Q: The target is a FadR family transcriptional regulator from Mycetocola, possibly just one domain of it.

Target sequence: MPSTLQPAPRASLADGVATQLREALAAGTFEVGTKLPTERELTESFRVGRTTIREAVRALAAEGLLVSRQGSGVFVAASTPLASLERRLSAASLLDVLNTRFALETHAARLAAENRDDAEVEALDALLRERDTHASGSPAFVAIDFDFHRAILVASKNGVLVDVFDALASRLADAFADVVEFELSDDILAEHTEGHHGIVRAIERRDADAAGRISGEILADTIRLVSRG

Starting minibinder: MSEEEIEEELEKLQEEFEEVKEEIKEEGADPEELMYKLFKIFKKAQKLRKEAIYSKNSELVDALHEAVFPAFMEQFKKYRRERR

The two are predicted to dock like this:
């Protein structure tokens, strides 16, 4: 047991500066994306030392309101903690869905390669051919893409995986619908299309390692795109 | 969004969804058109869900979002059958 626990000195000046800055941000005094006054300017305005300003800025950065850019200064990232939190939850929610798909679908693809029947391979092929007749991101494209991935789980012959997928359907569908908004180039779209056909070829050949790997590569690429955005 | 704005948007989307559900029952309903309408409602519900994380209406927004997607997929299945 540490016997040295003692009351810490309070940094009440830094708390006061942080409160005033927080209020100014919420009031729109500094626009999101713009540079905060320099450390020197802030010390002059608040009539406090540099250590106090650094502590206040650090606290607001921890809240997601400010961000430091090396060599460029401190910038406004958000006007309120709620706006910062909403951005984080939105991105994390999509990432959580994509990571869940990764766990379910890569293993399902491996099982599908081992357990599928010929009719299931034909169904997978038919879904991709039909999907390719629709514009990327159209309602039909999204629906067929959703059904394609579900059909892999069906081919795995693990009914529990299908039931889990179905129970999360609307949440999983968010990822299918949102990912199209992040795709910016024909090259990325073509790579994803080739990847989908590659999964079917691996399943047809009963190549479990290839089926899982290709499924995982598609999802990992998507996760990287979302993480940058 | 304020709590009032979230509640108003939720009510609007619930009404839109009920209207589409009634259209589904109509003779000669076009599954492609209904599929499109449902997808729009789904996307709006998705956006509202993100705004409503801390709302007292968060559970109702989630319920709407979860109900719309199966309806969309059902119309997609009808659309596919009619194109065969």
């Amino acid at each position: 047991m540490p016997s040295t626990l003692q009351p810490a000195p309070r940094a009440s000046l830094a708390d006061g500066v942080a409160t005033q800055l927080r209020e100014a941000l919420a009031a729109g005094t500094f626009e999101v994306g713009t540079k905060l006054p320099t450390e020197r300017e802030l010390t002059e305005s608040f009539r406090v030392g540099r250590t106090t300003i650094r502590e206040a800025v650090r606290a607001l950065a921890a809240e997601g309101l400010l961000v430091s850019r090396q060599g460029s200064g401190v910038f406004v990232a958000a006007s309120t903690p709620l706006a910062s939190l909403e951005r984080r939850l939105s991105a994390a929610s999509l990432l959580d869905v994509l990571n869940t798909r990764f766990a379910l679908e890569t293993h399902a693809a491996r099982l599908a390669a081992e357990n599928r029947d010929d009719a299931e391979v034909e169904a997978l092929d038919a879904l991709l051919r039909e999907r390719d007749t629709h514009a990327s991101g159209s309602p039909a494209f999204v629906a067929i893409d959703f059904d394609f991935h579900r059909a892999i789980l069906v081919a795995s012959k693990n009914g529990v995986l299908v039931d889990v997928f179905d129970a999360l359907a609307s949440r999983l569908a968010d990822a299918f619908a949102d990912v199209v908004e992040f795709e910016l180039s024909d090259d990325i779209l073509a790579e994803h299309t080739e990847g989908h056909h590659g999964i079917v070829r691996a399943i047809e050949r009963r190549d479990a390692d290839a089926a899982g790997r290709i499924s995982g590569e598609i999802l990992a690429d998507t996760i990287r795109l979302v993480s940058r955005g | 969004m304020s709590e009032e704005e979230i509640e108003e948007e939720l009510e609007k989307l619930q009404e839109e969804f009920e209207e589409v559900k009634e259209e589904i029952k109509e003779e000669g309903a076009d599954p492609e058109e209904l599929m499109y309408k449902l997808f729009k409602i789904f996307k709006k519900a998705q956006k509202l869900r993100k705004e409503a994380i801390y709302s007292k209406n968060s559970e109702l927004v989630d319920a709407l979002h979860e109900a719309v997607f199966p309806a969309f997929m059902e119309q997609f299945k009808k659309y596919r059958r009619e194109r065969r």

A: Every structure and every verdict on binding here is computed, not measured.

Q: True or false: replacing the binder's Phe42 with Trp, Arg49 with Gln, Glu66 with Arg and Phe76 with Tyr weakens predicted binding.

A: False, predicted binding strengthens, and this candidate becomes the working design. In helix 2, Phe42 touched only the target's Ala173; Trp also reaches Asp174 and Ala177 and hydrogen-bonds to Ser170. Gln49 rests on target Ser90, giving up a salt bridge to Asp174 but ending a likely repulsion from Arg171. In helix 3, Arg66 leaves target Ser170 for Glu86 and the Ala77 backbone, while Tyr76 keeps the old contacts. No single replacement can take the credit.

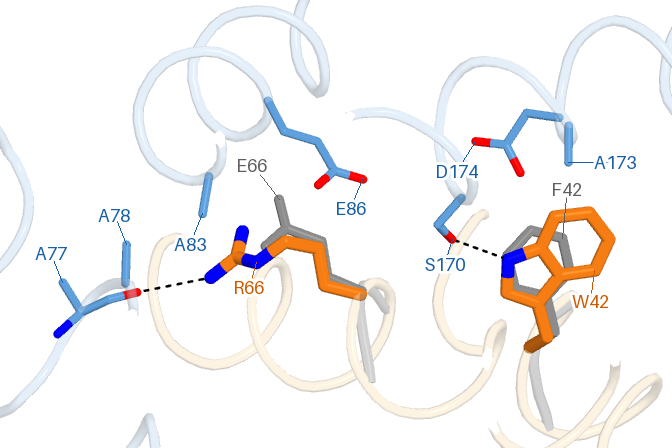
Phe42 to Trp and Glu66 to Arg near target Glu86, Ser170 and Ala173, with old side chains gray, new ones orange and target residues blue. Throughout, dashed lines are the polar contacts of just the one model drawn; the text goes by what most predictions agree on, which may be fewer bonds.

Q: What do Leu60 to Ile, Phe69 to Tyr, Phe72 to Asn and Arg80 to Gly, all in helix 3, do to predicted affinity?

A: They lower it sharply, and the candidate cannot be placed reliably on the target. Previously, Leu60 touched target Gly33, Arg80 paired with Glu130, and the two phenylalanines covered Pro139, Ala143, Phe146 and Ala173. Polar groups may suit that greasy surface poorly, and glycine can destabilize a helix.

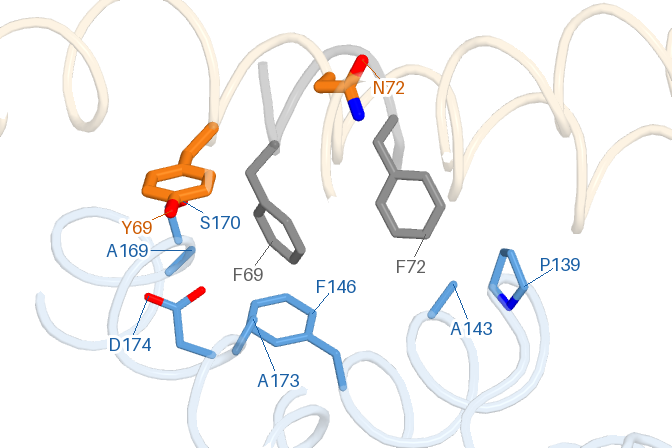
Phe69 to Tyr and Phe72 to Asn, laid onto the earlier pose beside target Pro139, Phe146 and Ala173.

Q: True or false: compared with the working design, Lys77 to Arg changes predicted binding very little.

A: True. This helix 3 lysine only grazed the target's Asp147. Arginine forms a salt bridge there but also approaches the positive Arg150, so the effects may cancel. Lys77 stays.

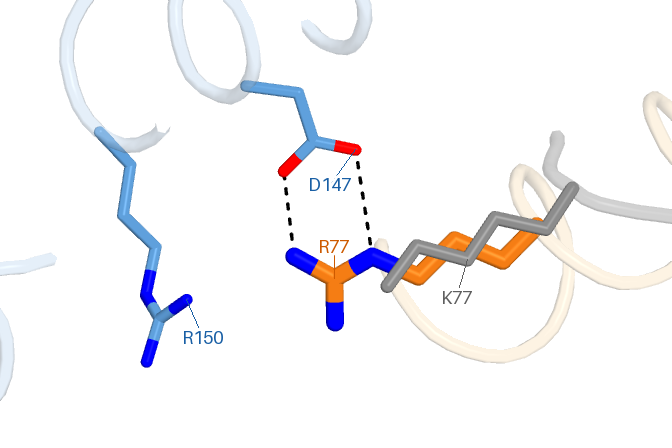
Lys77 to Arg beside target Asp147 and Arg150.

Q: True or false: Lys43 to Val with Glu59 to Ala makes a weaker predicted binder.

A: True, it is expected to be weaker. Lys43 in helix 2 paired with the target's Asp178, and Glu59 in helix 3 with Arg87. The short, uncharged substitutes keep neither salt bridge, a plausible cause of the decline.

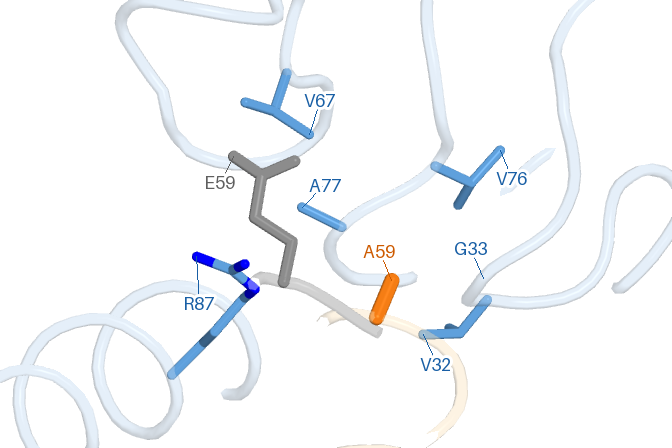
Glu59 to Ala near target Val67 and Arg87.

Q: What do Ile53 to Met and Glu59 to Arg do to computed affinity?

A: Nothing meaningful; it holds steady, so neither is kept. Ile53, in a loop, only brushed the target's Ala91, and neither new residue makes lasting contact. Since the bridge to target Arg87 disappears here without evident cost, losing Lys43 may have been the previous candidate's bigger problem.

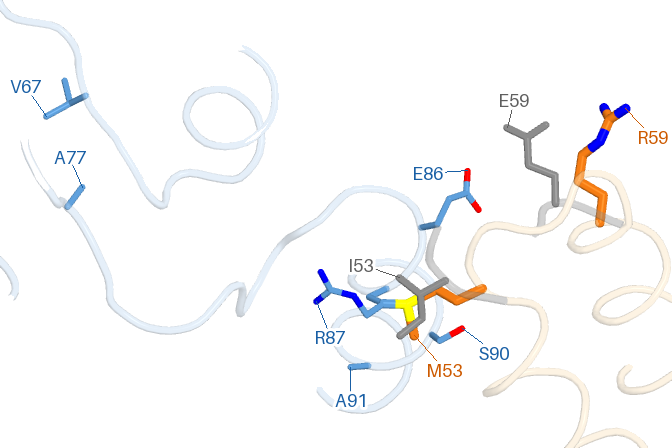
Glu59 to Arg and Ile53 to Met near target Arg87 and Ala91.

Q: True or false: Phe69 to Leu with Lys77 to Glu leaves predicted binding much as it is.

A: False; it deteriorates greatly. Leu69 still touches the target's Ala169, Ser170 and Ala173 but loses Phe146, and the binder's Trp42 and His65 lose hydrogen bonds to Ser170. The missing aromatic ring is a likely cause, though Glu77 also brings negative charge near target Asp147.

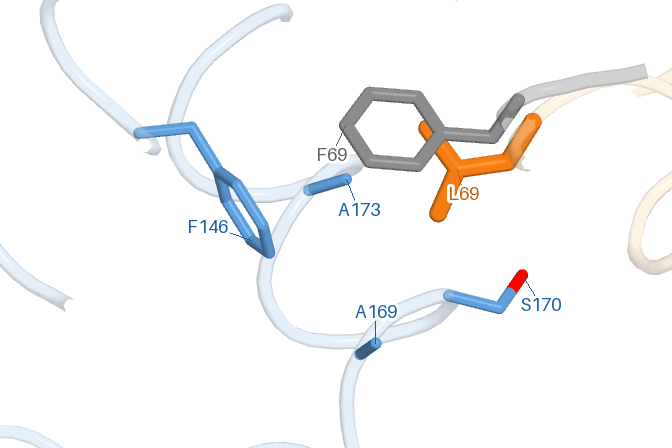
Phe69 to Leu among target Phe146, Ala169, Ser170 and Ala173.

Q: True or false: Tyr79 to Leu with Arg83 to Tyr weakens modelled binding.

A: True, it weakens. Near the end of helix 3, Arg83 formed a salt bridge with the target's Glu130 and a hydrogen bond with His134, which Tyr79 lightly touched. Neither substitute holds a contact, and the lost arginine probably matters more.

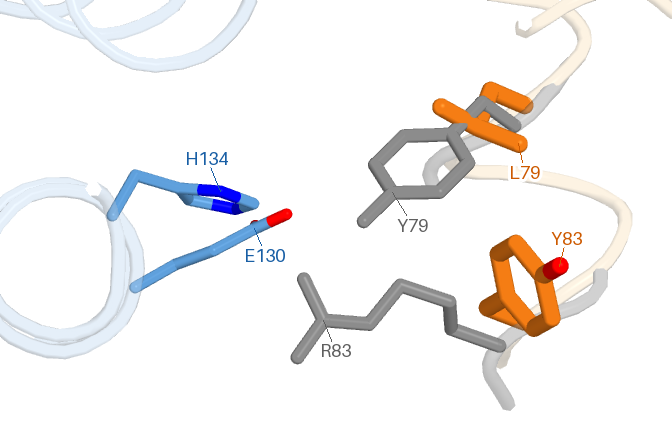
Arg83 to Tyr and Tyr79 to Leu near target Glu130 and His134.

Q: What does Asp62 to Asn do to predicted affinity?

A: It raises it, and this becomes the working design. The helix 3 aspartate hydrogen-bonded to the target's Ser90, whereas asparagine only skims Glu86, Arg87 and Ser90, so its own contacts don't explain the gain. Removing negative charge near Glu86 may help, as may a new hydrogen bond from the binder's Glu59 to the target's Ser79 backbone.

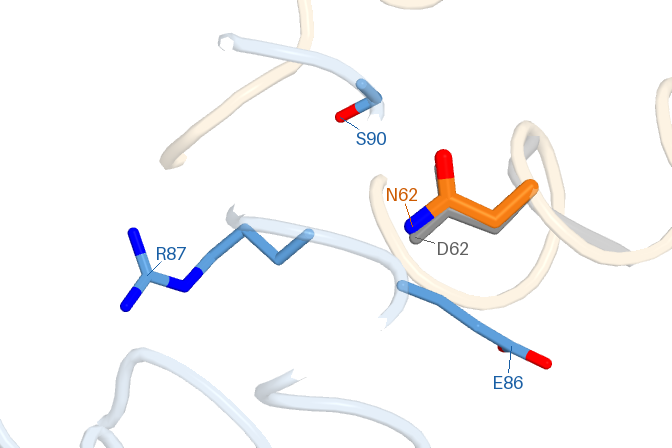
Asp62 to Asn beside target Glu86, Arg87 and Ser90.

Q: True or false: Ser58 to Ala with Met73 to Leu, both in helix 3, hardly alters predicted binding.

A: False; it declines. Ser58 had little to lose, just a glancing contact with target Val32. Met73 lay across the target's Ala143, Phe146 and Asp147, and the shorter, branched leucine misses Asp147, suggesting that reach matters. The binder's Arg83 also loses its bridge to Glu130.

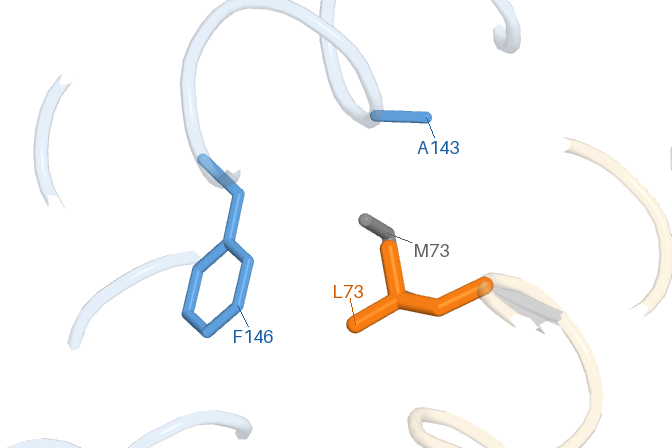
Met73 to Leu against target Ala143 and Phe146.

Q: True or false: Trp42 to Phe with Met73 to Leu lowers predicted affinity.

A: True, by a wide margin, and the binder shifts on the target. Leu73 again misses target Asp147. Phe42 keeps only Ala173, surrendering Asp174, Ala177 and the hydrogen bond to Ser170. The drop exceeds that of the other Leu73 candidate, which points to tryptophan's larger ring and its NH donor.

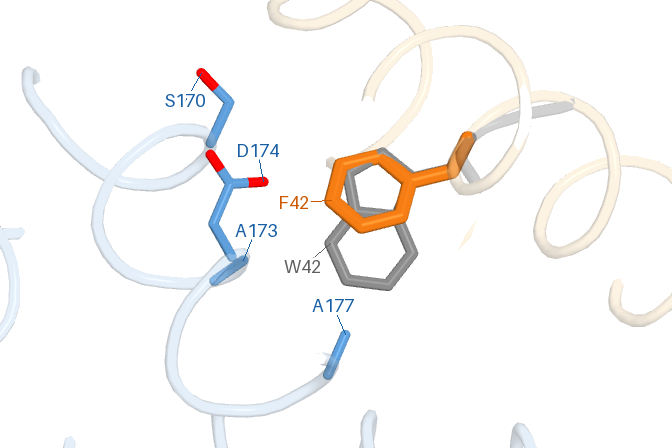
Trp42 to Phe beside target Ser170, Ala173, Asp174 and Ala177.

Q: With Asn62 now in place, what does Lys77 to Arg do to expected affinity?

A: Nothing appreciable, so lysine stays. The salt bridge to target Asp147 forms again, this time without close approach to Arg150, but the binder's Tyr79 and Arg83 let go of His134. An extra salt bridge need not bring a net gain.

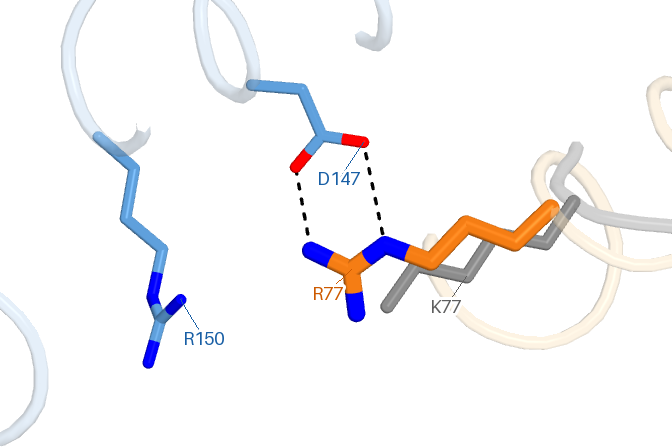
Lys77 to Arg near target Asp147 and Arg150.

Q: True or false: Lys56 to Phe with Arg66 to Tyr makes little difference to predicted binding.

A: False; it worsens, and the binder repositions. Tyr66 hydrogen-bonds to the backbone of target Glu86 but cannot replace arginine's salt bridge to that residue. In the loop, Lys56 had grazed target Glu31; Phe56 instead bonds through its backbone to Arg69. The binder's Glu59 also loses its hydrogen bonds to Ser79, and the new contacts apparently don't compensate.

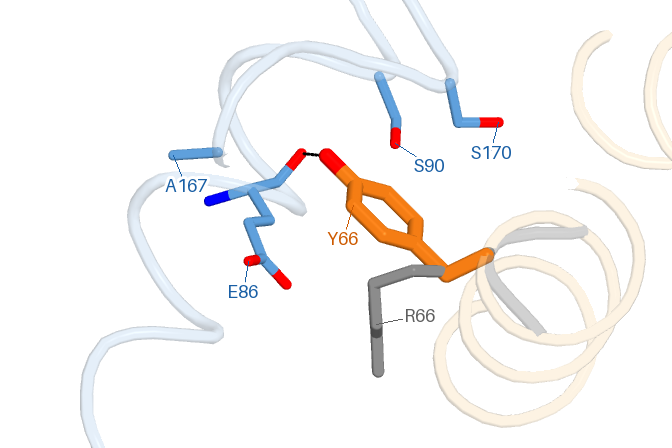
Arg66 to Tyr near target Glu86 and Ser90.

Q: True or false: Phe39 to Tyr makes a weaker predicted binder.

A: False; predicted binding barely shifts, and Phe39 stays. Either ring at this helix 2 position sits against the target's Pro139 and Val142, and the added hydroxyl finds no partner.

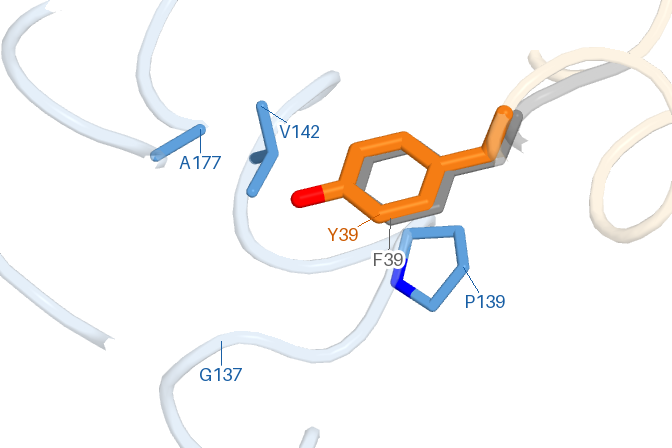
Phe39 to Tyr against target Pro139 and Val142.

Q: What does Phe39 to Tyr together with Gln46 to Arg do to predicted affinity?

A: It raises it, and both enter the working design. In helix 2, Gln46 touched the target's Asp174 and hydrogen-bonded to Asp178. Arginine instead forms a salt bridge with Asp174 and reaches the Ser90 backbone, despite the positive Arg171 nearby. Tyrosine alone was neutral, so Arg46 probably drives the gain, although Tyr39 now hydrogen-bonds to target Glu181 and may contribute.

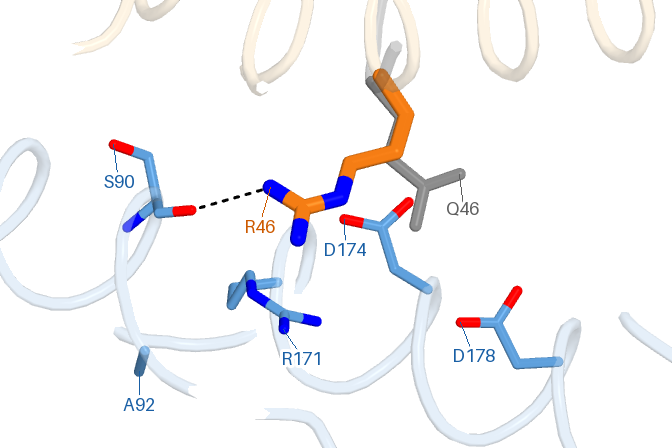
Gln46 to Arg among target Ser90, Arg171, Asp174 and Asp178.

Q: True or false: Glu59 to Phe with Tyr76 to Phe changes predicted binding very little.

A: False; it falls steeply, and the pose moves. Glu59 nestled among the target's Val32, Ala78 and Ala83 and hydrogen-bonded to Ser79. Phenylalanine cannot make those bonds and lies against Val67 and Arg87 instead. Phe76 keeps target Ala143 and Ile144 and adds Ala140, so position 59 is the likelier cause, though it is not isolated.

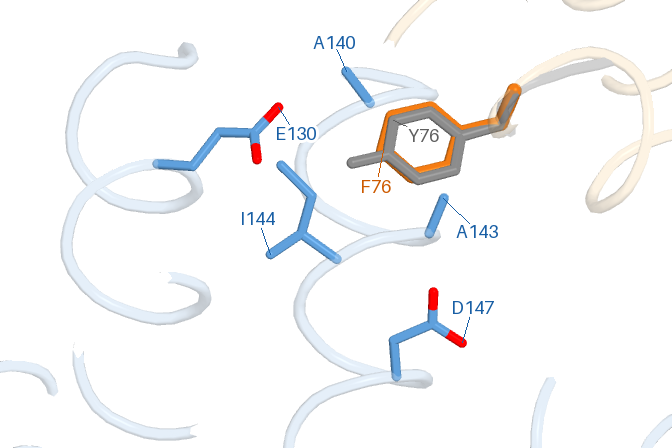
Tyr76 to Phe near target Ala140, Ala143 and Ile144.

Q: Which design comes out best overall?

A: The one carrying Phe39 to Tyr, Phe42 to Trp, Gln46 to Arg, Arg49 to Gln, Asp62 to Asn, Glu66 to Arg and Phe76 to Tyr. It is predicted to bind far better than the start, with a confidently modelled interface.

Its sequence: MSEEEIEEELEKLQEEFEEVKEEIKEEGADPEELMYKLYKIWKKARKLQKEAIYSKNSELVNALHRAVFPAFMEQYKKYRRERR

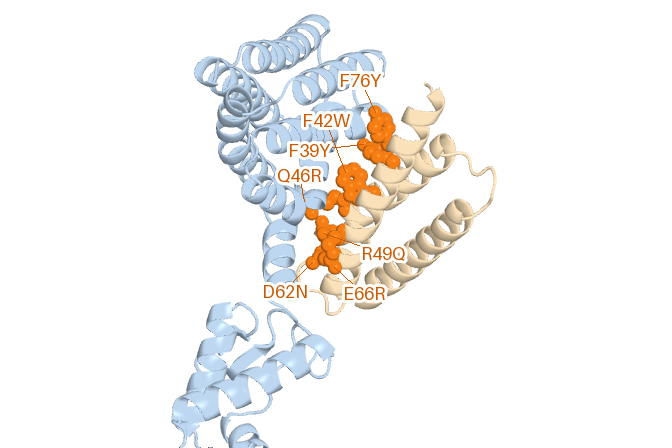
The final complex, target pale blue and binder pale orange, with side chains that differ from the start as orange spheres.

Q: What does this target want from a binder?

A: The predictions favor large hydrophobic side chains on helices 2 and 3, covering the target from Pro139 to Phe146 and around Ala173. That means Trp42, Phe69, Phe72 and Met73 on the binder, with aromatic rings at 39 and 76.

Around this core, they favor positive residues facing the target's acids: Lys43 for Asp178 and Glu181, Arg46 for Asp174, Arg66 for Glu86, and Arg80 and perhaps Arg83 for Glu130. They prefer neutral Asn to Asp at binder position 62, and retain His65 and Glu59 as hydrogen-bond partners for target Ser170 and Ser79. Lysine and arginine serve equally at 77.

They argue against shrinking the core side chains or making them polar, stripping away those positive charges, and placing a bulky ring at 59. These warnings come from combined replacements, so each is an inference.